Designing a nanobody against holo-[acyl-carrier-protein] synthase

The target is holo-[acyl-carrier-protein] synthase from a candidate division Zixibacteria bacterium.

Target sequence: MYGWERHLIRSIGLDIVEISRIRQDISQFGDRFVRRILGEKERSIYDRHQNKETFLAGRFAAKEAVIKGLNPFLQERPSLNVIQIINDSSGAPKLTLPPDIQQRLGSAVCLLSLTHERNYAAAVAIFAEEK

Starting nanobody, numbered sequentially along the chain: EVQLVESGGGLVQAGGSLRLSCAASGFTLGDNDDYWYRQAPGKEREWVAAIESDGSIYYADSVKGRFTISRDNSKNTVYLQMNSLKPEDTAVYYCNVAGSGEGVVRPNYWGQGTQVTVSS

Computed backbone of the complex, before any changes:
């Protein structure tokens, strides 16, 4: 049986962010704020996105959730921009981690979900291992 | 059933070449990030090379210019071509497939490893 019944949850990361706060940070810090959150591949998507604030808020929430969930596996907190999230054609988020972080997961898998509405973006990351 | 099987290791003289393969079954490699790691006796496992789902390729500094990672999606296999081998390349080489899974599930699979021994 290959269902989730056979996994142990190692950690959960959750984050919610107010989109207006992202808007304020973009206004105050400009490109430096964006570069702290986004890697190069994500930056080209961001530059073309019609609603930049919502896009960035979603990435911020997702990466914060991932980093919180990574805490038991790491000695130091990674920067947001080394974690890449690129949505595929179906809209599903695809997470890429740097190799040094990836190997520290051992056999653990990550489940990532994010959502947004008018004022907020939220994300959850669950790290689990097969028993 | 999901499996990753490494092959192509062996004994080779310094300056020689080997081609490692990592064949996947039970899932599709091209949807994921593919990594090679190696572990020498008594040392921590270290990253060697990566090919990401979008085709981006990266190498550890110690192997740049000597090793080439590639992926053949028609064979569901990732390769590591190792040229100009040195004794310090001696290690068990591991294939890891992770990253961008379907839906909310992110795969993370490891192979059993294949031994590479480089004699001087």
């Amino acid at each position: 049986m290959y269902g989730w019944e056979r996994h142990l949850i190692r950690s959960i990361g959750l984050d919610i962010v107010e989109i207006s706060r992202i808007r304020q940070d973009i206004s105050q810090f400009g490109d430096r704020f964006v570069r702290r959150i986004l890697g190069e591949k994500e930056r080209s998507i961001y530059d073309r996105h019609q609603n930049k604030e919502t896009f960035l808020a979603g990435r911020f929430a997702a990466k914060e959730a991932v980093i919180k969930g990574l805490n038991p596996f790491l000695q130091e907190r990674p920067s947001l921009n080394v974690i890449q999230i690129i949505n595929d054609s179906s809209g599903a988020p695809k997470l890429t981690l740097p190799p040094d972080i990836q190997q520290r997961l051992g056999s653990a898998v990550c489940l990532l979900s994010l959502t947004h509405e008018r004022n907020y973006a939220a994300a959850v990351a669950i790290f689990a291992e097969e028993k | 059933e999901v499996q990753l099987v490494e092959s192509g290791g062996g004994l080779v003289q310094a300056g020689g070449s080997l081609r490692l393969s990592c064949a996947a079954s039970g899932f599709t490699l091209g949807d994921n990030d593919d990594y090679w790691y190696r572990q020498a006796p008594g040392k921590e496992r270290e990253w060697v090379a990566a090919i990401e789902s979008d085709g981006s390729i990266y190498y550890a500094d110690s192997v740049k210019g000597r090793f080439t990672i590639s992926r053949d999606n028609s064979k569901n296999t990732v390769y590591l071509q190792m040229n100009s081998l040195k004794p310090e390349d001696t290690a068990v080489y591991y294939c890891n497939v992770a990253g961008s899974g379907e839906g909310v599930v992110r795969p993370n699979y490891w192979g059993q490893g294949t031994q590479v021994t480089v004699s001087s």

All structures and binding outcomes here are computed predictions, not measurements.

1. The first parent is the starting design, which has no reliably modelled contacts. True or false: Tyr58 to Lys, Gly99 to Leu, Arg106 to Trp and Pro107 to Arg would favor binding? Result: True; predicted binding improves greatly, and this becomes the parent. In CDR3, Trp106 nestles against target Leu95, Leu97, Gln102, Leu105, Ala108, Val109 and Cys110, making a backbone hydrogen bond with the last. Arg107 meets target Val109 and forms a salt bridge with Glu130. Lys58 and Leu99 touch little, so covering a largely hydrophobic patch probably matters most.

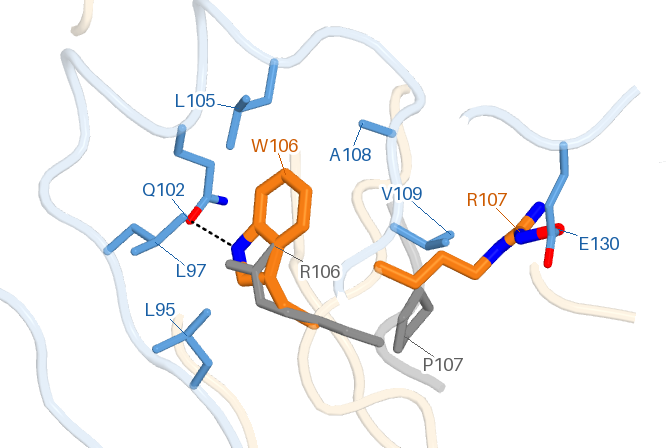
Arg106 to Trp and Pro107 to Arg (old side chains gray, new orange) beside target Leu95, Leu97 and Glu130 (blue). In every panel, a dashed line is a polar contact in that particular model; the description keeps to bonds found in a majority of the models.

2. In CDR1, Asp31 and Asp33 graze the target, Asn32 hydrogen-bonds to its Lys94, and Tyr35 rests on its Pro99. What is the outcome of Asp31 to Gly, Asn32 to Ile, Asp33 to Tyr and Tyr35 to Ser? Result: A large predicted reduction. No reliable pose remains, perhaps because Ile32 lacks a hydrogen-bonding side chain and Ser35 lacks a ring.

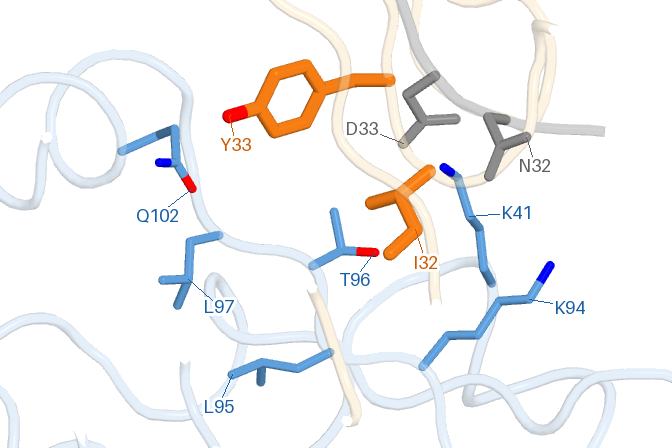
Asp33 to Tyr and Asn32 to Ile near target Lys41, Lys94 and Thr96.

3. Glu52 in CDR2 pairs with target Lys41, Ser100 contacts target Asp88 and Lys94, and Trp106 covers the patch. How would you summarise the effect of Glu52 to Tyr, Ser100 to Arg and Trp106 to Phe? Result: Reduced predicted binding. Tyr52 loses the salt bridge, and Phe106 no longer packs against target Ala108, Val109 or Cys110. New bridges from Arg100 to target Asp88 and Asp33 to target Lys94 apparently cannot compensate.

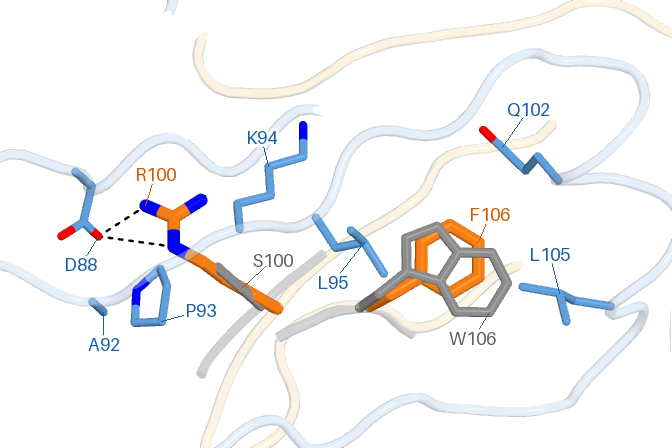
Trp106 to Phe and Ser100 to Arg near target Asp88, Leu95 and Leu105.

4. Asp33 and Gly103 brush the target, Ser53 is free, and the Ala98 backbone bonds to target Lys94. True or false: Asp33 to Asn, Ser53 to Asp, Ala98 to Met and Gly103 to Phe would favor binding? Result: False; predicted binding falls sharply. Asn33 bonds to target Thr96, Asp53 pairs with target Lys41 and Lys94, and Met98 meets target Gln102. Binder Tyr35 leaves target Pro99, but the contacts hardly explain so large a loss.

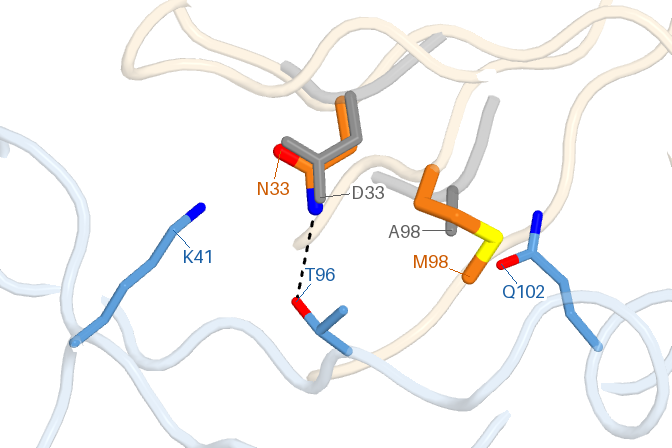
Asp33 to Asn and Ala98 to Met near target Thr96 and Gln102.

5. Trp106 lies on the patch, while Asp33, Lys58 and Gly103 touch little or nothing. What follows from Asp33 to Asn, Lys58 to Tyr, Gly103 to Tyr and Trp106 to Arg? Result: A large reduction in predicted binding. The pose becomes uncertain, plausibly because charged arginine suits the target's leucines poorly.

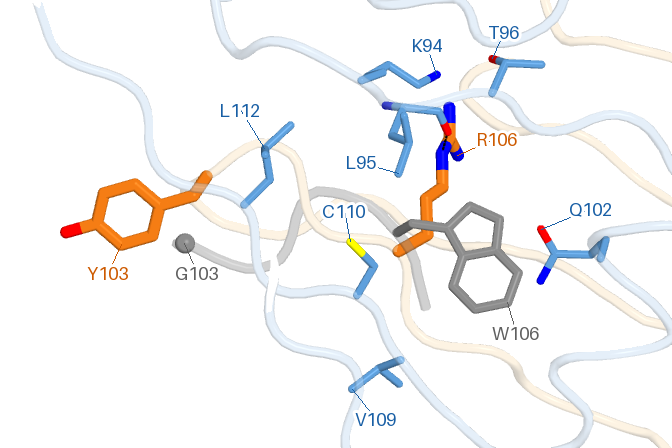
Trp106 to Arg and Gly103 to Tyr near target Leu95, Cys110 and Leu112.

6. Asp31 and Asp33 skim the surface, and Ser100 hydrogen-bonds to target Asp88. How would you sum up Asp31 to Tyr, Asp33 to Thr and Ser100 to Arg? Result: Greatly reduced predicted binding. Tyr31 and Thr33 hold no contact, and binder Asn32 loses its bond to target Lys94. Arg100 again bridges to target Asp88, suggesting that this pairing is not enough.

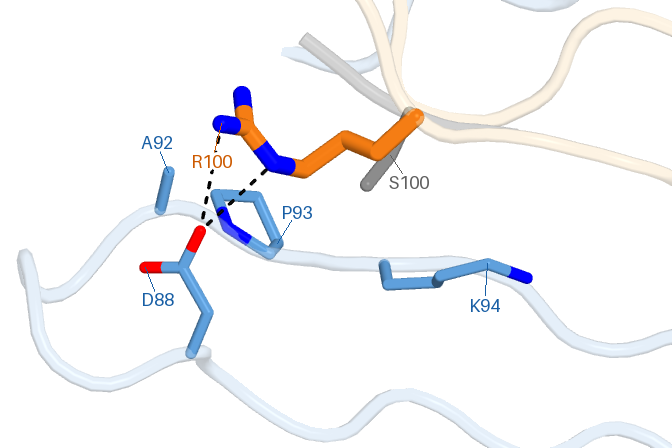
Ser100 to Arg near target Asp88, Ala92 and Lys94.

7. In CDR3, Val97 and Leu99 make glancing contacts, while Ser100 and Arg107 engage target Asp88 and Glu130. True or false: Val97 to Glu, Leu99 to Phe, Ser100 to Tyr and Arg107 to Phe would favor binding? Result: False; predicted binding is far weaker. No dependable pose emerges. Three added rings may crowd the loop, and phenylalanine cannot form a salt bridge.

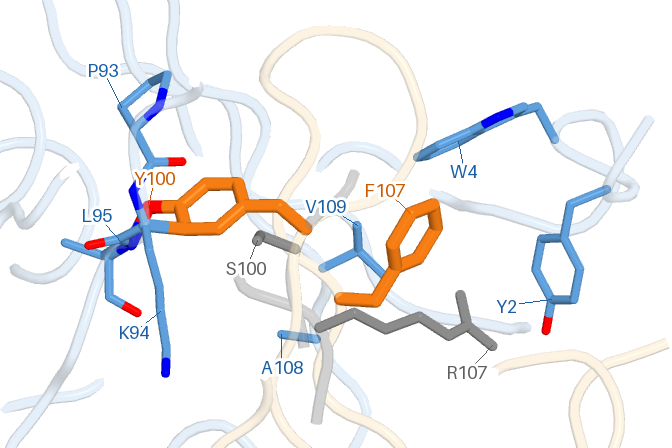
Ser100 to Tyr and Arg107 to Phe near target Lys94 and Val109.

8. Asp54 grazes target Lys41, Gly103 grazes target Leu111, and Arg107 pairs with target Glu130. What is the outcome of Asp54 to Glu, Gly103 to Trp and Arg107 to Tyr? Result: A large predicted reduction. The binder cannot be placed reliably; lost charge at 107 or bulk at 103 could be responsible.

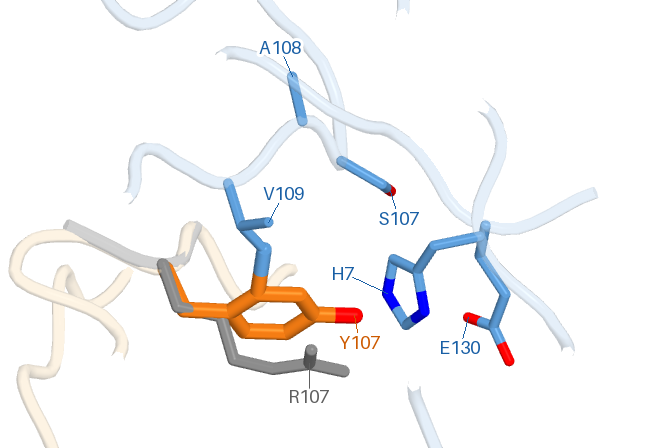
Arg107 to Tyr near target Val109 and Glu130.

9. Asp31 brushes target Ser89, Tyr35 rests on target Pro99, and Trp106 and Arg107 hold the patch and its edge. How would you summarise Asp31 to Gln, Tyr35 to Val, Trp106 to Tyr and Arg107 to Lys? Result: Reduced predicted binding. Lys107 keeps the salt bridge, but Tyr106 covers less and Val35 scarcely reaches target Pro99. Poorer packing is the likely cost.

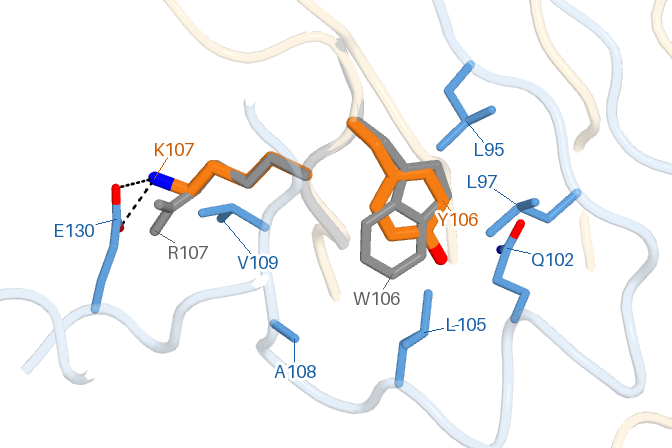
Trp106 to Tyr and Arg107 to Lys near target Leu97, Val109 and Glu130.

10. Asp31, Asp33 and Val104 touch lightly, and the Ala98 backbone bonds to target Lys94. True or false: Asp31 to Ala, Asp33 to Tyr, Ala98 to Ser and Val104 to Ile would favor binding? Result: False; predicted binding drops steeply. Without a trustworthy pose the cause is unclear, though Tyr33, shared with round 2, is a suspect.

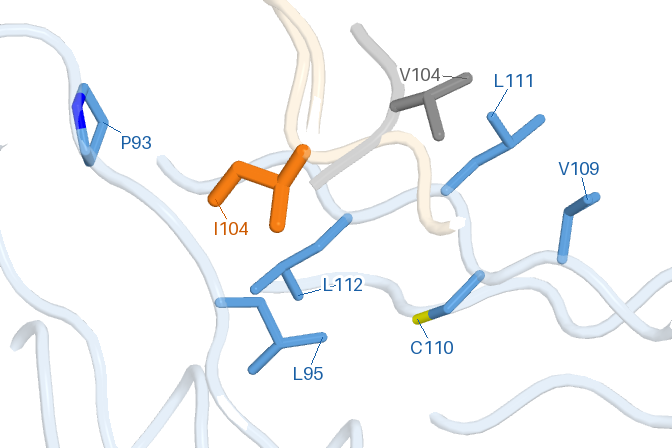
Val104 to Ile near target Pro93, Leu111 and Leu112.

11. Asn96 hydrogen-bonds to target Gln102, Arg107 pairs with target Glu130, and Asp33 and Val104 touch lightly. What follows from Asp33 to His, Asn96 to Glu, Val104 to Ala and Arg107 to Thr? Result: A large reduction in predicted binding. The pose is unsettled, possibly because both polar contacts are disturbed together.

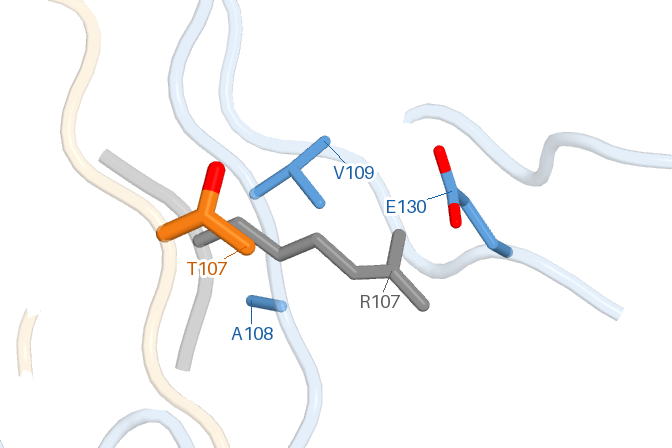
Arg107 to Thr, overlaid on the parent's pose, near target Val109 and Glu130.

12. Tyr35 meets target Pro99, Gly103 and Val104 graze target Leu111, and Asn108 hydrogen-bonds to target Gln102, Gly106 and Ala108. How would you sum up Tyr35 to Thr, Gly103 to Pro, Val104 to Thr and Asn108 to Tyr? Result: Greatly reduced predicted binding. No reliable pose survives. Tyrosine probably cannot reproduce the compact asparagine's bonds.

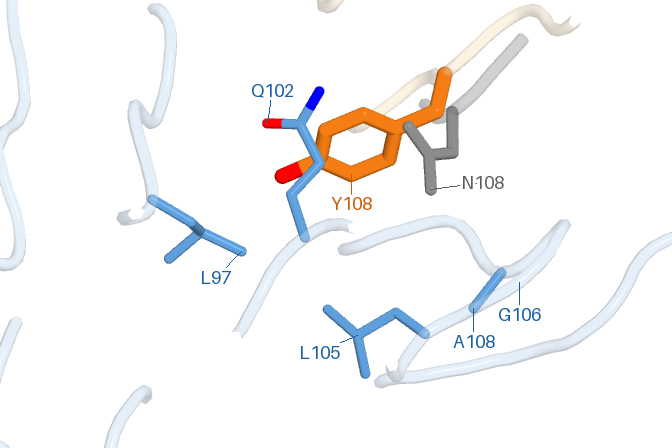
Asn108 to Tyr, overlaid on the parent's pose, near target Gln102, Gly106 and Ala108.

13. Asp31 brushes target Ser89, Glu52 pairs with target Lys41, and Asn96 bonds to target Gln102. True or false: Asp31 to Glu, Glu52 to Thr and Asn96 to Gly would favor binding? Result: False; predicted binding weakens. None of the new residues holds a contact, so the lost salt bridge and hydrogen bond are likely causes.

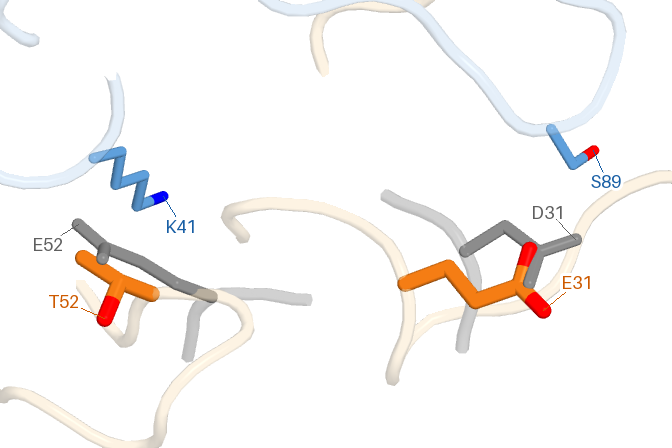
Glu52 to Thr and Asp31 to Glu near target Lys41 and Ser89.

14. Asn32 and Asn108 hydrogen-bond to the target, Tyr35 rests on its Pro99, and Gly103 grazes its Leu111. What is the outcome of Asn32 to Gly, Tyr35 to Glu, Gly103 to Pro and Asn108 to Met? Result: A large predicted reduction. Placement is again uncertain. As in round 12, removing both the ring at 35 and the amide at 108 may be too costly.

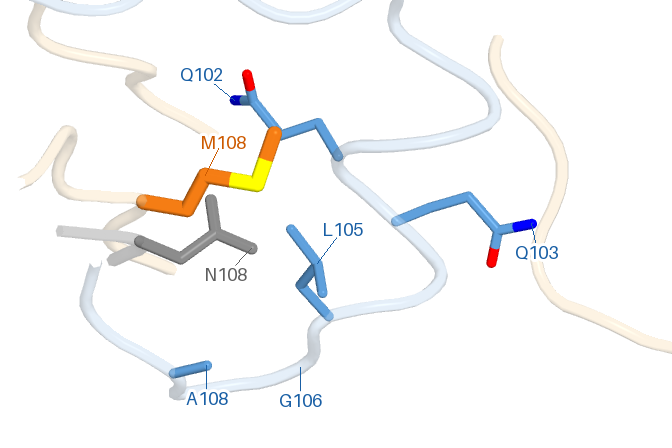
Asn108 to Met, overlaid on the parent's pose, near target Gln102 and Gly106.

15. Ser100 contacts target Asp88 and Lys94, while Asp33, Gly103 and Val104 touch lightly. How would you summarise Asp33 to Asn, Ser100 to Asn, Gly103 to Pro and Val104 to Ile? Result: Enhanced predicted binding, and this becomes the parent. Asn100 bonds to the backbone of target Leu95. Ile104 lies against target Pro93 and Leu112, pairing backbones with the latter, and binder Asp54 gains a bridge to target Lys41. A better-seated CDR3 may explain the gain. Asn33, Pro103 and Ile104 all appear in earlier losing variants, so a group's failure need not condemn each substitution.

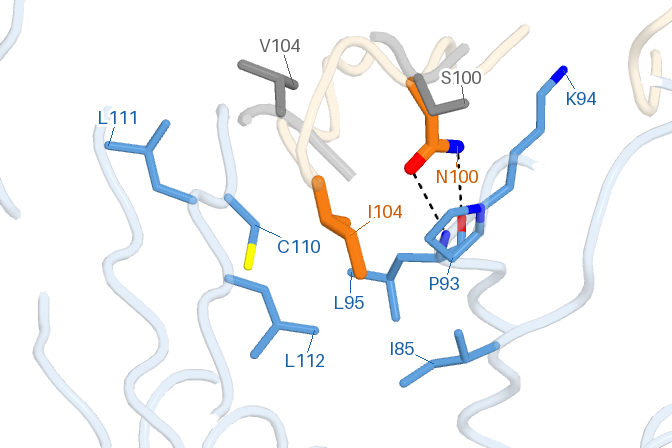
Val104 to Ile and Ser100 to Asn near target Pro93, Leu95 and Leu112.

16. Asp34 in CDR1 and Ser53 and Ser56 in CDR2 make no lasting contact. True or false: Asp34 to Met, Ser53 to Asp and Ser56 to Arg would favor binding? Result: True; predicted binding improves, and this becomes the parent. Arg56 forms a salt bridge with target Glu40 and lies against target Lys41 despite their like charges. Asp53 only grazes the target and Met34 stays clear, making the bridge the likeliest contributor.

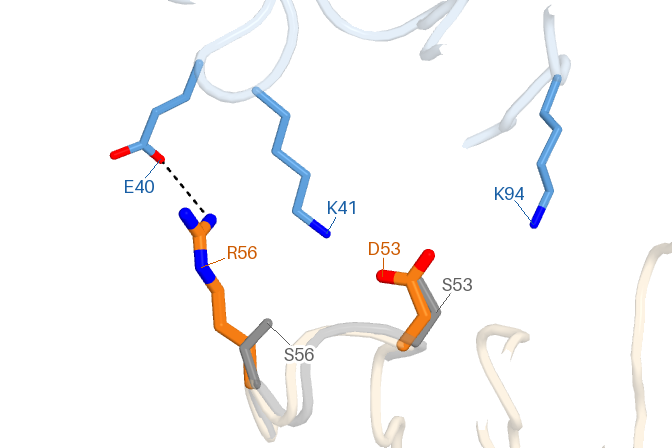
Ser56 to Arg and Ser53 to Asp near target Glu40, Lys41 and Lys94.

17. Asp54 and Arg56 pair with target Lys41 and Glu40, Ile104 meets target Pro93 and Leu112, and Trp106 covers the patch. What follows from Asp54 to Phe, Arg56 to Ile, Ile104 to Val and Trp106 to Tyr? Result: A large reduction in predicted binding. Both bridges vanish, Val104 meets target Leu111 instead, and Tyr106 loses packing against target Cys110. These losses probably add up.

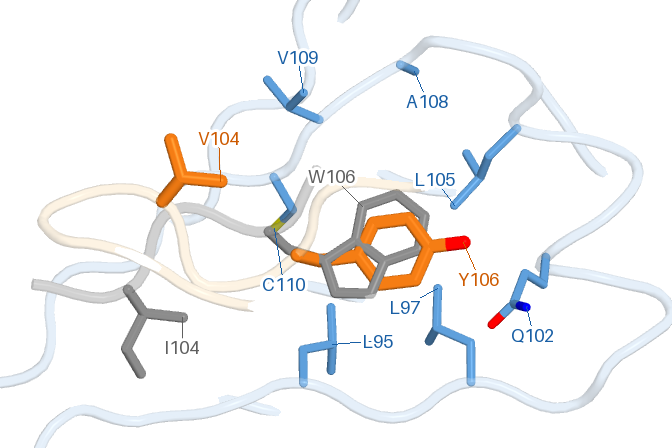
Trp106 to Tyr and Ile104 to Val near target Leu95, Leu105 and Cys110.

18. Asn33 brushes target Thr96, Asp54 pairs with target Lys41, Ile104 meets target Pro93 and Leu112, and Arg107 rests on target Val109. How would you sum up Asn33 to Met, Asp54 to Gly, Ile104 to Ala and Arg107 to Lys? Result: Greatly reduced predicted binding. The binder shifts, bringing Ala104 to target Phe33 and breaking both bridges to target Lys41. Shrinking positions 54 and 104 may release the earlier pose.

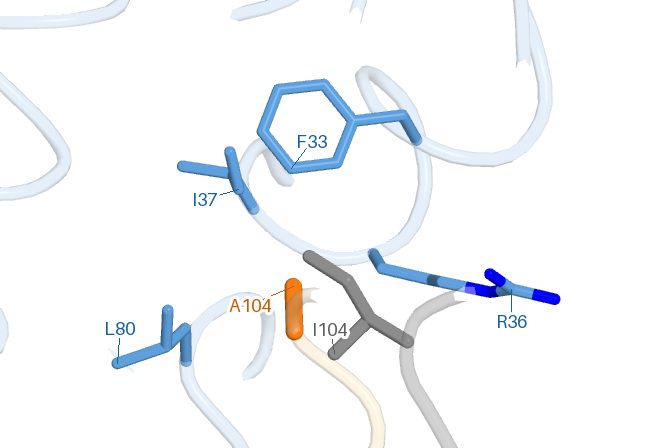
Ile104 to Ala, with the parent overlaid on the variant's pose, near target Phe33 and Ile37.

The best design carries the substitutions of rounds 1, 15 and 16, and is predicted to bind far better than the start, with a confidently modelled interface.

Final sequence: EVQLVESGGGLVQAGGSLRLSCAASGFTLGDNNMYWYRQAPGKEREWVAAIEDDGRIKYADSVKGRFTISRDNSKNTVYLQMNSLKPEDTAVYYCNVALNGEPIVWRNYWGQGTQVTVSS

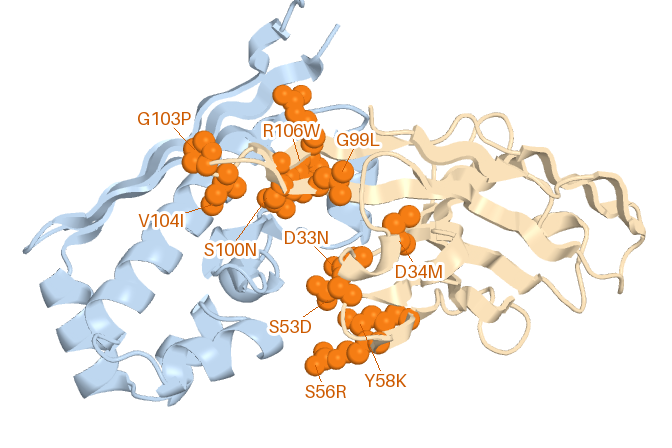
The final complex, with the target pale blue, the binder pale orange and side chains that differ from the start as orange spheres.

The predictions favor a CDR3 that combines hydrophobic packing with bonds to the target's backbone: tryptophan at 106 on the leucine patch, isoleucine at 104, small amides at 96, 100 and 108, and arginine at 107. They also favor aromatics at binder positions 35, 37 and 47 around target Pro99, acids at 52 and 54 facing target Lys41, and arginine at 56 facing target Glu40. In the framework, Glu44 pairs with target Arg104, and Trp110 rests on target Gln103.

Predicted binding suffers in variants that replace Trp106, shrink 35 or 104, put bulky residues at 100 or 108, or strip the CDR2 charges. Since every round changes several residues, each single-position preference remains an inference.